Designing a nanobody against nucleolar complex protein 2 homolog

This site on the nucleolar complex protein 2 homolog from Strongyloidea poses a problem of mixed chemistry. Its helices present greasy and aromatic side chains among polar and positively charged ones, so a binder must cover the oily surface without leaving buried polar groups short of partners. The structures and binding effects described here may be plausible, but all are computed and none is measured.

The target, possibly one domain of the full protein: MTQLVKSHPEHFVSLYKSCYLGFVSNSREVTSETWPILHFMHKTFAELTVLHPNLAYPYAFVYIRQIAIHLRNAIISKKRKDMVRTIYNWQMMQCLYLWARVISKAHAVHDCEAICELTYPLTQLLHGVLK

The starting nanobody: QVQLVESGGGLVQAGGSLRLSCAASGITSSFLNMAWYRQDPGKQRALVARIDIFNFPDYDDSVKGRFTISRDNAKNTVHLQMNSLKPEDTAVYYCNARDPPDRRNYWGQGTQVTVSS

The predicted pose of the binder on its target:
């Protein structure tokens, strides 16, 4: 699988998008049964991102921007306490954790400058959430 | 090639229900945003509902409480459950998908919904 994806950029993009959508779908509920899957997905997605960082970057940028839009709309705000928003807030935190893992891995490997450029946007998002 | 195929349209009496479905296919069929639009004859397409990958929906005010959009990311499908239909809901309904940074809008062929009095 990894070798085929290295040789065929169109298959990488399709796989990358499907992995992120799969992660997002699985992150709606975190239980003792789902946590091992989420942990595996964090590691796998980070490895995919650094495999083809220039192909990944346009999607990574858009995905992080989408999180920022949701945070700006105050969806995570404690002023609204319905169950749907509680699940959504948890899902957003899992996505932020995912991107933190990805960007950390990018700083540890060669030729990932494009992904490393996402450090500042992510840091700004994290500061917004923690305040 | 990305292809969107709508189904579920038809003729229904006012107060009735219909469920529209849209299946996406192709190597790049995982979409960030999916939506339903509708078009009256001689008018521009208007947004009915949209849904993102987090299953967070957004609705036009005219359909809130009556229509429900949902998506299945694993099957690359989006659905529109239309309840309490009114004659004003009569239109051709189009499935739409967007995947920035692709920047393209992908459209289905449309499915006719007709609501009779």
């Amino acid at each position: 699988m990894t070798q085929l994806v290295k040789s065929h950029p169109e298959h990488f993009v399709s796989l990358y998008k499907s992995c992120y959508l799969g992660f997002v779908s699985n992150s709606r509920e975190v239980t003792s049964e789902t946590w091992p899957i989420l942990h595996f997905m964090h590691k796998t997605f980070a490895e995919l991102t650094v495999l083809h960082p220039n192909l990944a970057y346009p999607y990574a940028f858009v995905y992080i921007r989408q999180i920022a839009i949701h945070l700006r709309n105050a969806i995570i705000s404690k002023k609204r306490k319905d169950m749907v928003r509680t699940i959504y807030n948890w899902q957003m935190m899992q996505c932020l954790y995912l991107w933190a893992r990805v960007i950390s891995k990018a700083h540890a490997v060669h030729d990932c400058e494009a992904i490393c450029e996402l450090t500042y946007p992510l840091t700004q998002l994290l500061h917004g959430v923690l305040k | 090639q990305v292809q969107l195929v709508e189904s579920g349209g038809g003729l229904v009496q006012a107060g009735g229900s219909l469920r529209l479905s849209c299946a996406a296919s192709g190597i790049t069929s995982s979409f960030l945003n999916m939506a339903w639009y509708r078009q009256d004859p001689g008018k521009q397409r208007a947004l009915v509902a949209r849904i993102d990958i987090f299953n967070f929906p957004d609705y036009d005010d005219s359909v809130k409480g009556r229509f429900t959009i949902s998506r299945d990311n694993a099957k690359n499908t989006v659905h529109l459950q239309m309840n309490s239909l009114k004659p004003e809901d009569t239109a051709v309904y189009y499935c739409n998908a967007r995947d920035p940074p692709d920047r393209r809008n992908y459209w289905g062929q449309g499915t006719q919904v007709t609501v009779s009095s």

Numbering is sequential along each chain and follows no antibody scheme. Every replacement is in the binder, whose recognition loops are CDR1, CDR2 and CDR3. Each variant is made from and compared with the reference, the best design up to that point.

1. In the starting design, CDR1 residue I27 touches the target's H11 and hydrogen-bonds to S14 through its backbone, while CDR2 residue N55 rests against the target's loop residue R28. Is the binder worse after I27→T and N55→R? No, it is predicted to bind better, and both replacements enter the reference. T27 makes no lasting contact, and R55 lies against R28 despite their shared charge. The binder's D52 gains a hydrogen bond to Q66, while its S30 leaves K17 and S18. The long arginine may offer enough contact to offset repulsion, but neither replacement can be credited alone.

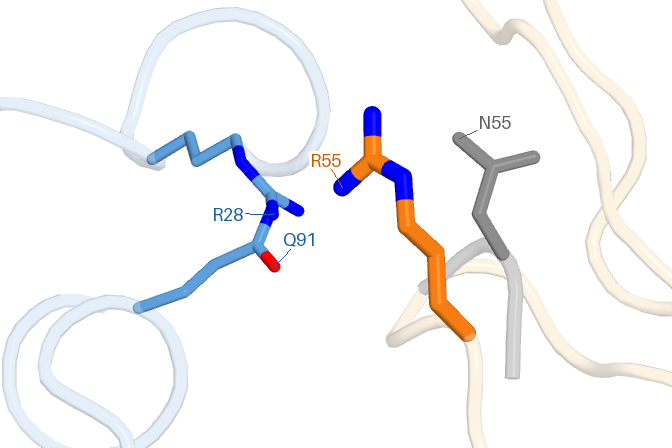
N55→R is shown near target R28 and Q91, with the old side chain gray, the new one orange and target residues blue. Here and below, any dashes link polar atoms that lie close in one sampled model; a bond that most other predictions lack is treated as absent in the text.

2. D99 in CDR3 only grazes the target's K17 and L21 in this reference. If the binder carried D99→T, would binding get stronger? No, it is predicted to weaken greatly, and no reliable complex emerges. Aspartate may matter for its negative charge near K17, with which it forms a salt bridge in the starting model.

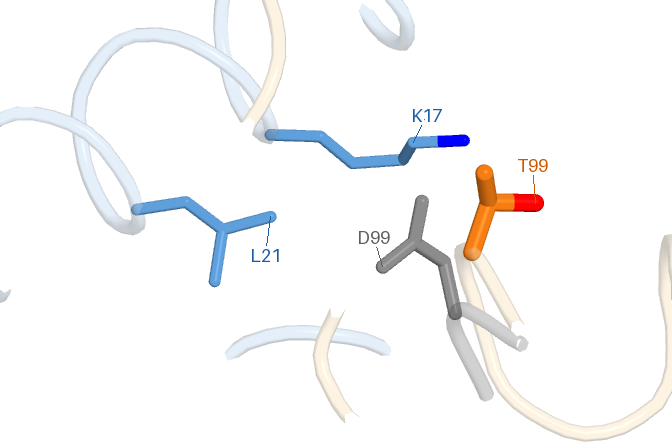
D99→T is laid onto the earlier design's pose beside target K17 and L21.

3. S30 in CDR1 now hydrogen-bonds to the target's S25. Does S30→N make a better, worse or equivalent binder? A better one, by prediction, and N30 is carried forward. Asparagine keeps the same bond. Its longer amide may reach S25 more comfortably, though the contacts themselves do not explain the gain.

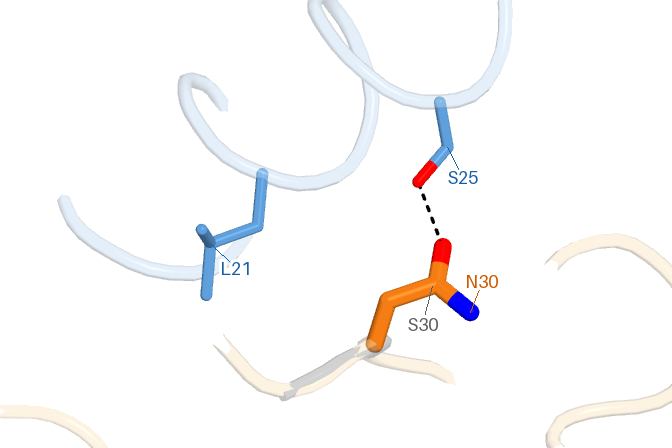
S30→N is shown with target L21 and S25.

4. P101 in CDR3 nestles against the target's P58, Y59 and V62. Is the binder worse after P101→R? Yes, it is expected to bind far worse, and the model cannot place it with confidence. A long, charged side chain probably suits this nonpolar patch poorly, and the loop also loses proline's stiffness.

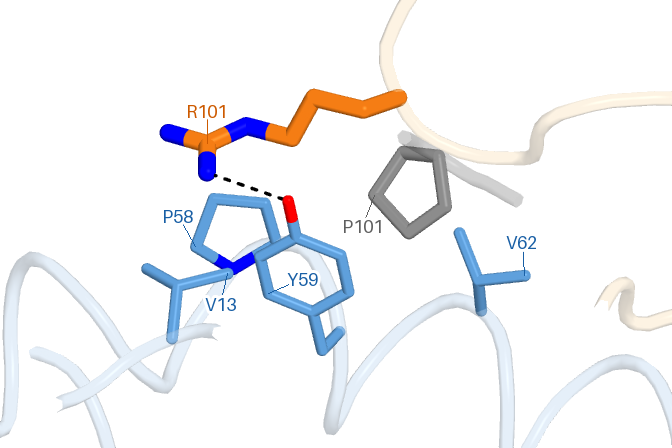
P101→R is shown with target V13, P58, Y59 and V62.

5. R55 lies along the target's R28, positive charge beside positive charge. Would R55→G strengthen binding? No, predicted binding weakens instead. Glycine hardly reaches R28, although the backbone at binder I53 and F54 now hydrogen-bonds to it, and D99 loses touch with K17. Arginine's contact seems worth more than relief from repulsion, and glycine may also loosen the loop.

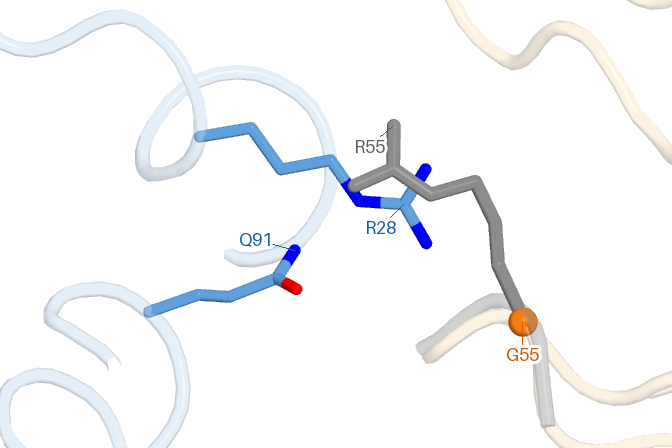
R55→G is shown with target R28 and Q91.

6. F56 in CDR2 leans on the target's H70 and T86, and D102 in CDR3 forms a salt bridge with its K17. Is a variant with F56→S and D102→L better, worse or equivalent? It is computed to be far worse. S56 only brushes H70, and L102 meets Y59 with no salt bridge. Elsewhere the binder's N30 moves from S25 to K17 and L21, and D52 loses its bond to Q66. Losing the aromatic ring, the charge pair or both could be responsible.

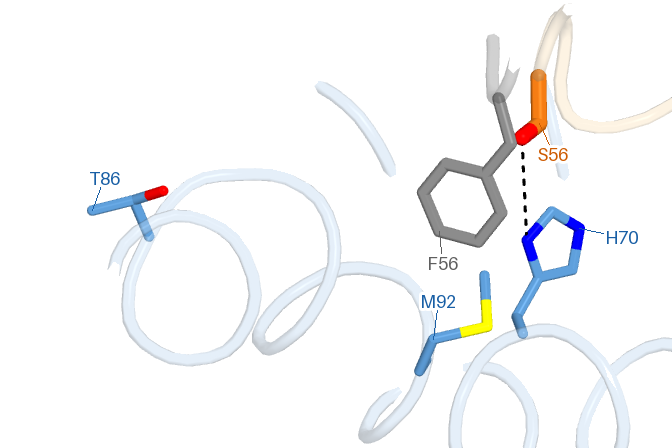
F56→S is shown with target H70, T86 and M92.

7. F54 in CDR2 sits in a pocket lined by the target's V24, I67, H70, Q91, M92 and C95, while D102 pairs with K17. Is the binder worse after F54→L and D102→W? Yes, far worse in the prediction, with no trustworthy binding arrangement. Leucine may underfill the pocket, and tryptophan puts bulk where a negative charge was, but their effects cannot be separated.

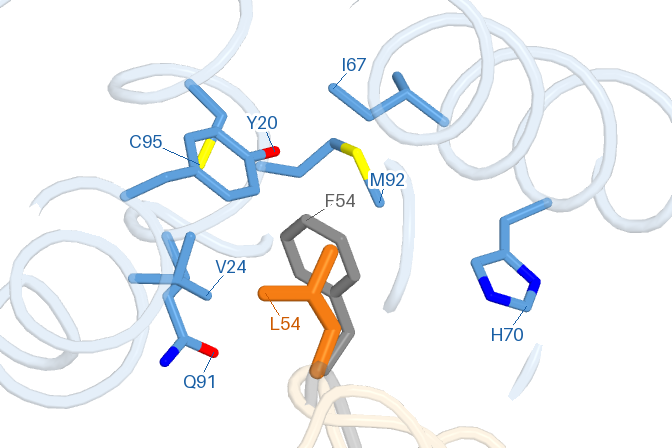
F54→L is laid onto the earlier design's pose among target Y20, V24, I67, H70, Q91, M92 and C95.

8. P100 in CDR3 makes only glancing contact with the target's Y59, V62 and Y63. Would P100→A make binding stronger? No, it is predicted to become much weaker, and the binder finds no dependable position. So light a contact hardly explains the loss. More likely, the proline ring holds CDR3 in a shape that presents its neighbors to the target.

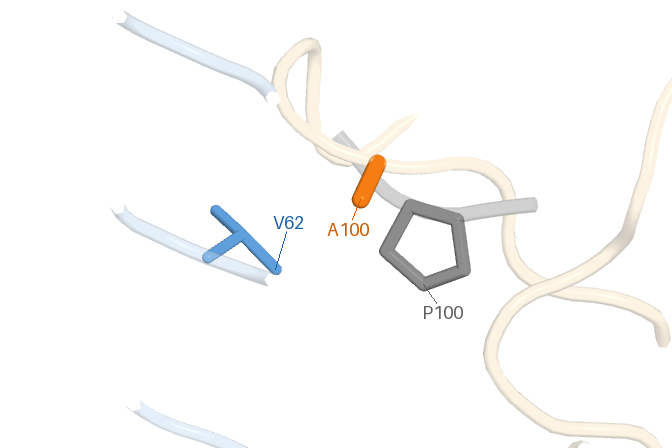
P100→A is shown with target V62.

9. The same P100, at the edge of the target's Y59, V62 and Y63, can instead take a long, charged side chain. Is P100→K better, worse or equivalent? Far worse, according to the model, again without a credible complex. Lysine may be unwelcome near the target's K17, but since small, neutral alanine also fares badly, loss of proline's backbone constraint is the simpler inference.

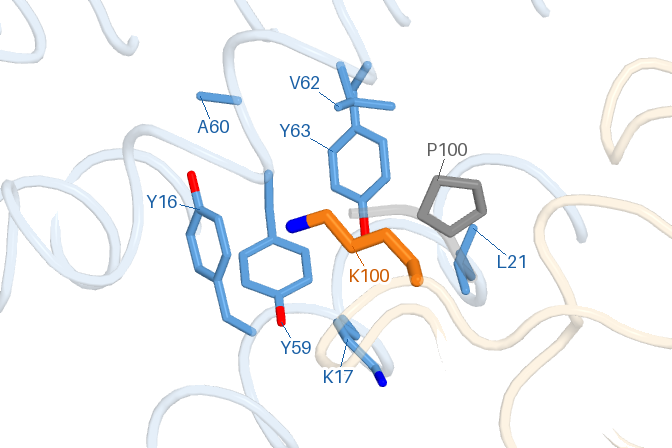
P100→K is laid onto the earlier design's pose near target K17, L21, Y59, V62 and Y63.

10. L32 in CDR1 touches the target's L21, Y63 and Q66, and R55 flanks its R28. Is the binder worse after L32→V and R55→P? Yes, predicted binding is much poorer. V32 reaches only Y63, while P55 still touches R28. The binder's N30 and D52 lose their hydrogen bonds to S25 and Q66, and D99 leaves K17, despite new contacts with L21 and Y20. Valine may be too short, or proline may distort CDR2.

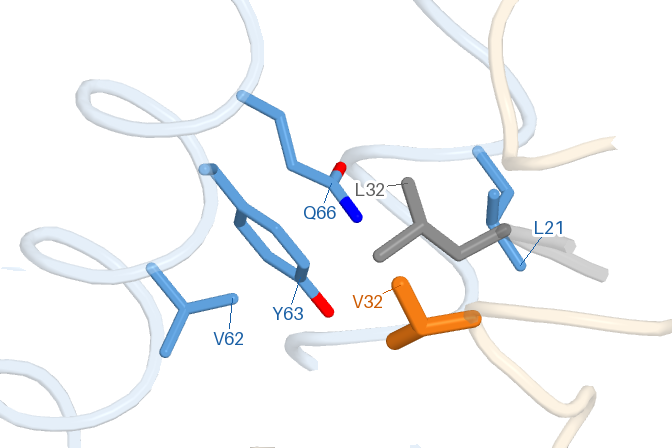
L32→V is shown with target L21, V62, Y63 and Q66.

11. S29 in CDR1 skims the target's S18 and L21, while L32 lies against L21, Y63 and Q66. Would S29→Y with L32→P strengthen binding? No, the prediction is a large loss, with no convincing placement on the target. Tyrosine could crowd the helix and proline could bend CDR1 out of shape, though either might be enough.

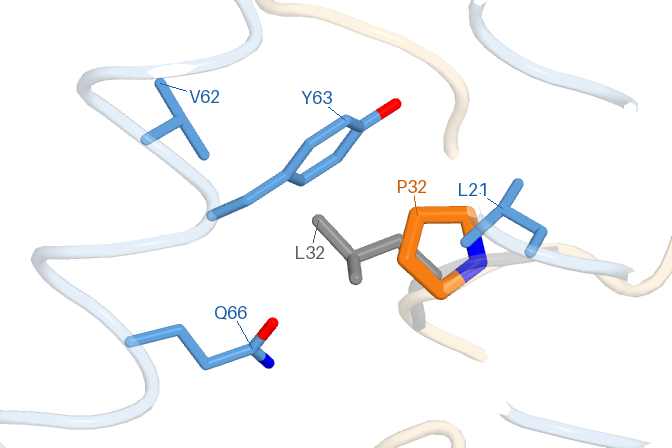
L32→P is laid onto the earlier design's pose near target L21, V62, Y63 and Q66.

12. P101 covers the target's P58, Y59 and V62, and isoleucine would keep the position nonpolar. Is P101→I better, worse or equivalent? It is modelled as far worse, and the complex becomes uncertain. With both arginine and isoleucine disfavored, the position appears to need proline's compact shape or rigidity, which greasiness alone cannot supply.

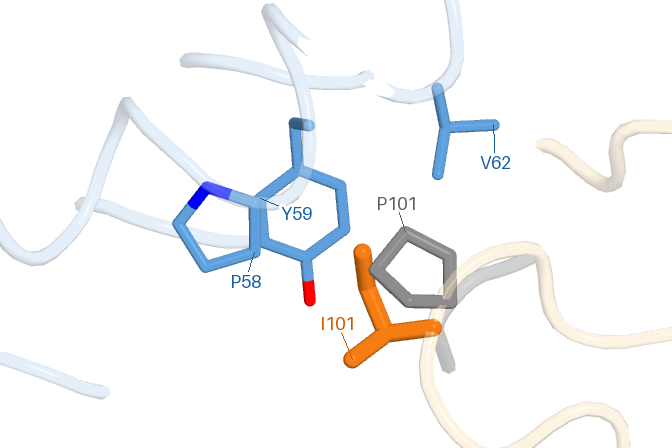
P101→I is shown with target P58, Y59 and V62.

13. F54 occupies the pocket formed by the target's V24, I67, H70, Q91, M92 and C95. Is the binder worse after F54→Y? No, it is predicted to bind better, and Y54 joins the reference. The ring stays in the pocket, and tyrosine adds hydrogen bonds to the target's Y20 and the backbone of Y63. Its own backbone bonds to Q91, while the binder's N30 switches from S25 to S18 and L32 shifts toward V62. The likely advantage is a hydroxyl that finds polar partners within an otherwise oily cavity.

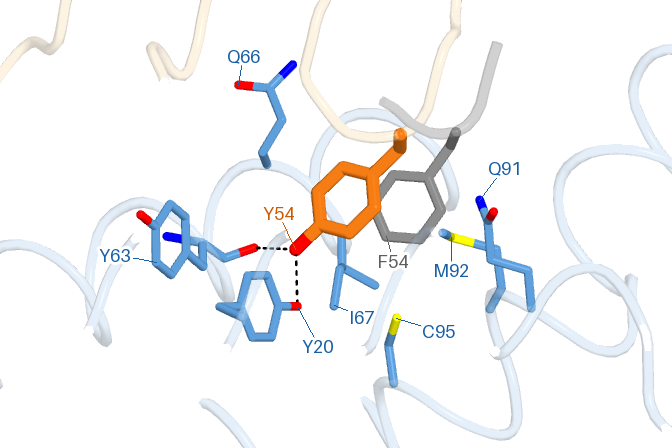
F54→Y is shown with target Y20, Y63, Q66, I67, Q91, M92 and C95.

14. L32 now rests on the target's V62 and Y63. Would L32→M strengthen binding? No, predicted binding stays about the same, so leucine remains. Methionine keeps those contacts and also reaches Q66. A flexible nonpolar side chain of similar size apparently does the same job.

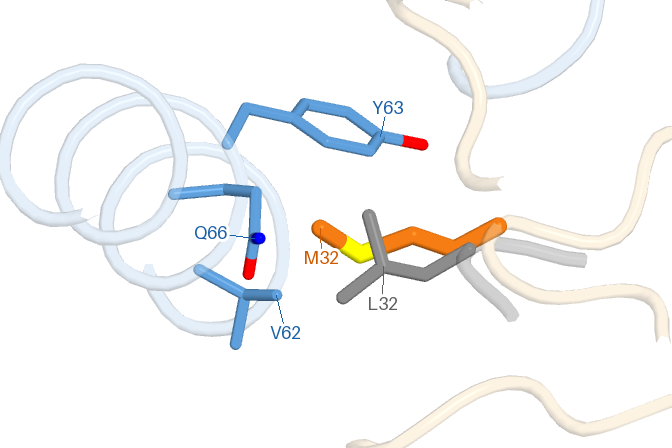
L32→M is shown with target V62, Y63 and Q66.

15. N105 in CDR3 has no persistent contact with the target. Is N105→Q better, worse or equivalent? Equivalent in the prediction, and the reference is unchanged. Glutamine also stays clear of the target, so lengthening this amide probably alters little at the interface.

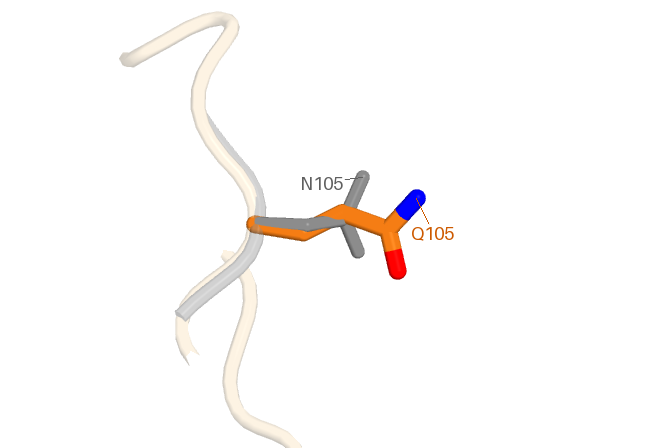
N105→Q is shown with no target residue close enough to draw.

16. T27 in CDR1 makes no lasting contact with the target. Is the binder worse after T27→I, which restores the starting residue? No, it is expected to bind about the same, and threonine stays. Isoleucine does not recover its contacts with the target's H11 and S14. This hints that N55→R drove the first variant's gain, although the rest of the binder has since changed.

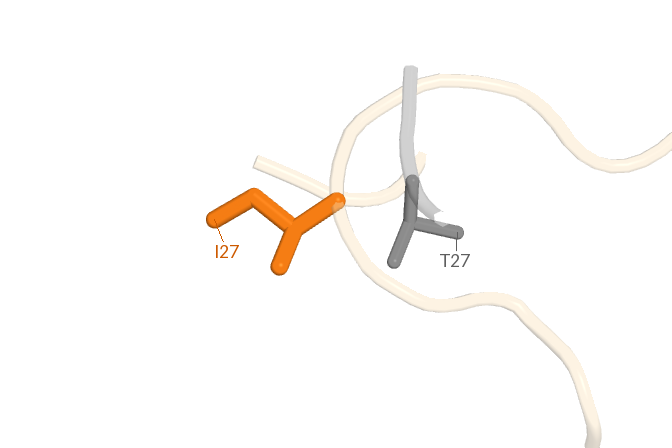
T27→I is shown with no target residue close enough to draw.

17. R104 and N105 in CDR3 both lie clear of the target. Would R104→E with N105→Q strengthen binding? Yes, it is predicted to get stronger, and both are carried forward. Neither new residue holds on to the target, but the binder shifts. Its D102 regains the salt bridge with K17, I53 meets V24, and N30 returns from S18 to S25. Because N105→Q alone changes little, R104→E is the likelier cause, perhaps by making CDR3 more negative near K17 or by reshaping the loop.

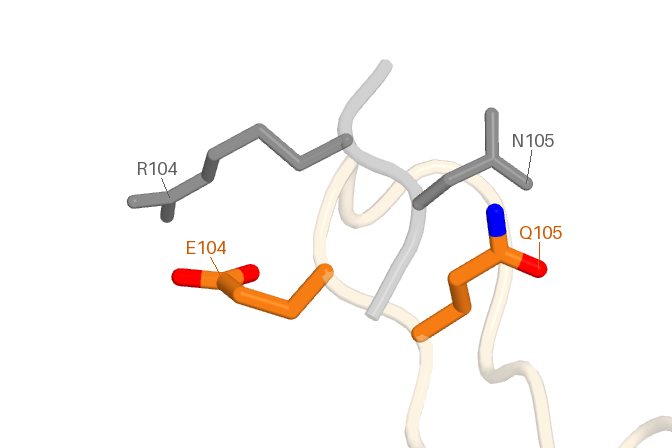
R104→E and N105→Q are shown with no target residue close enough to draw.

18. Y54 fills its pocket and hydrogen-bonds to the target's Y20 and Y63 backbone, while D102 pairs with K17 and bonds to Y59. Is a variant with Y54→W and D102→E better, worse or equivalent? Worse, by prediction, so neither is kept. E102 preserves the salt bridge and hydrogen bond. W54 stays in the pocket but lacks tyrosine's bonds, and the binder's D52 and F56 lose close contact with H70 and M92, respectively. This points toward tryptophan as the cause, without isolating it.

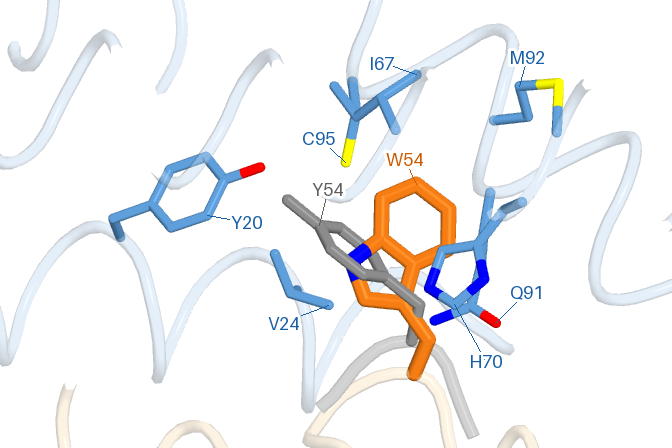
Y54→W is shown with target Y20, V24, I67, H70, Q91, M92 and C95.

The best design overall is variant 17, which carries I27→T, S30→N, F54→Y, N55→R, R104→E and N105→Q. It is predicted to bind far better than the starting nanobody, and its interface is modelled with confidence.

Its sequence: QVQLVESGGGLVQAGGSLRLSCAASGTTSNFLNMAWYRQDPGKQRALVARIDIYRFPDYDDSVKGRFTISRDNAKNTVHLQMNSLKPEDTAVYYCNARDPPDREQYWGQGTQVTVSS

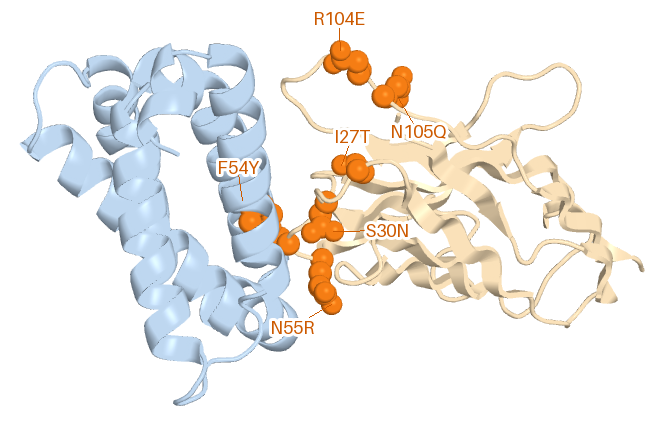
The final complex is shown with the target pale blue, the binder pale orange and side chains that differ from the start as orange spheres.

For this target, the predictions favor a CDR2 anchored by tyrosine at 54, with its ring among the target's V24, I67, H70 and C95 and its hydroxyl near Y20 and the Y63 backbone. Around it, the binder's D52 bonds to Q66 and H70, I53 and F56 cover nonpolar surface, and arginine at 55 does well beside R28 despite its charge. In CDR1, they favor asparagine at 30 facing the target's S25, and leucine or methionine at 32 against Y63. In CDR3, they favor prolines at 100 and 101 over the target's V62, flanked by aspartates at 99 and 102 that pair with K17, and the E104 and Q105 combination away from the interface.

The predictions argue against replacing either proline, removing the charge at 99 or putting glycine at 55. Shortening 32 or 56, placing leucine or tryptophan at 54 and making 102 nonpolar also look unpromising, though these appear only in paired replacements.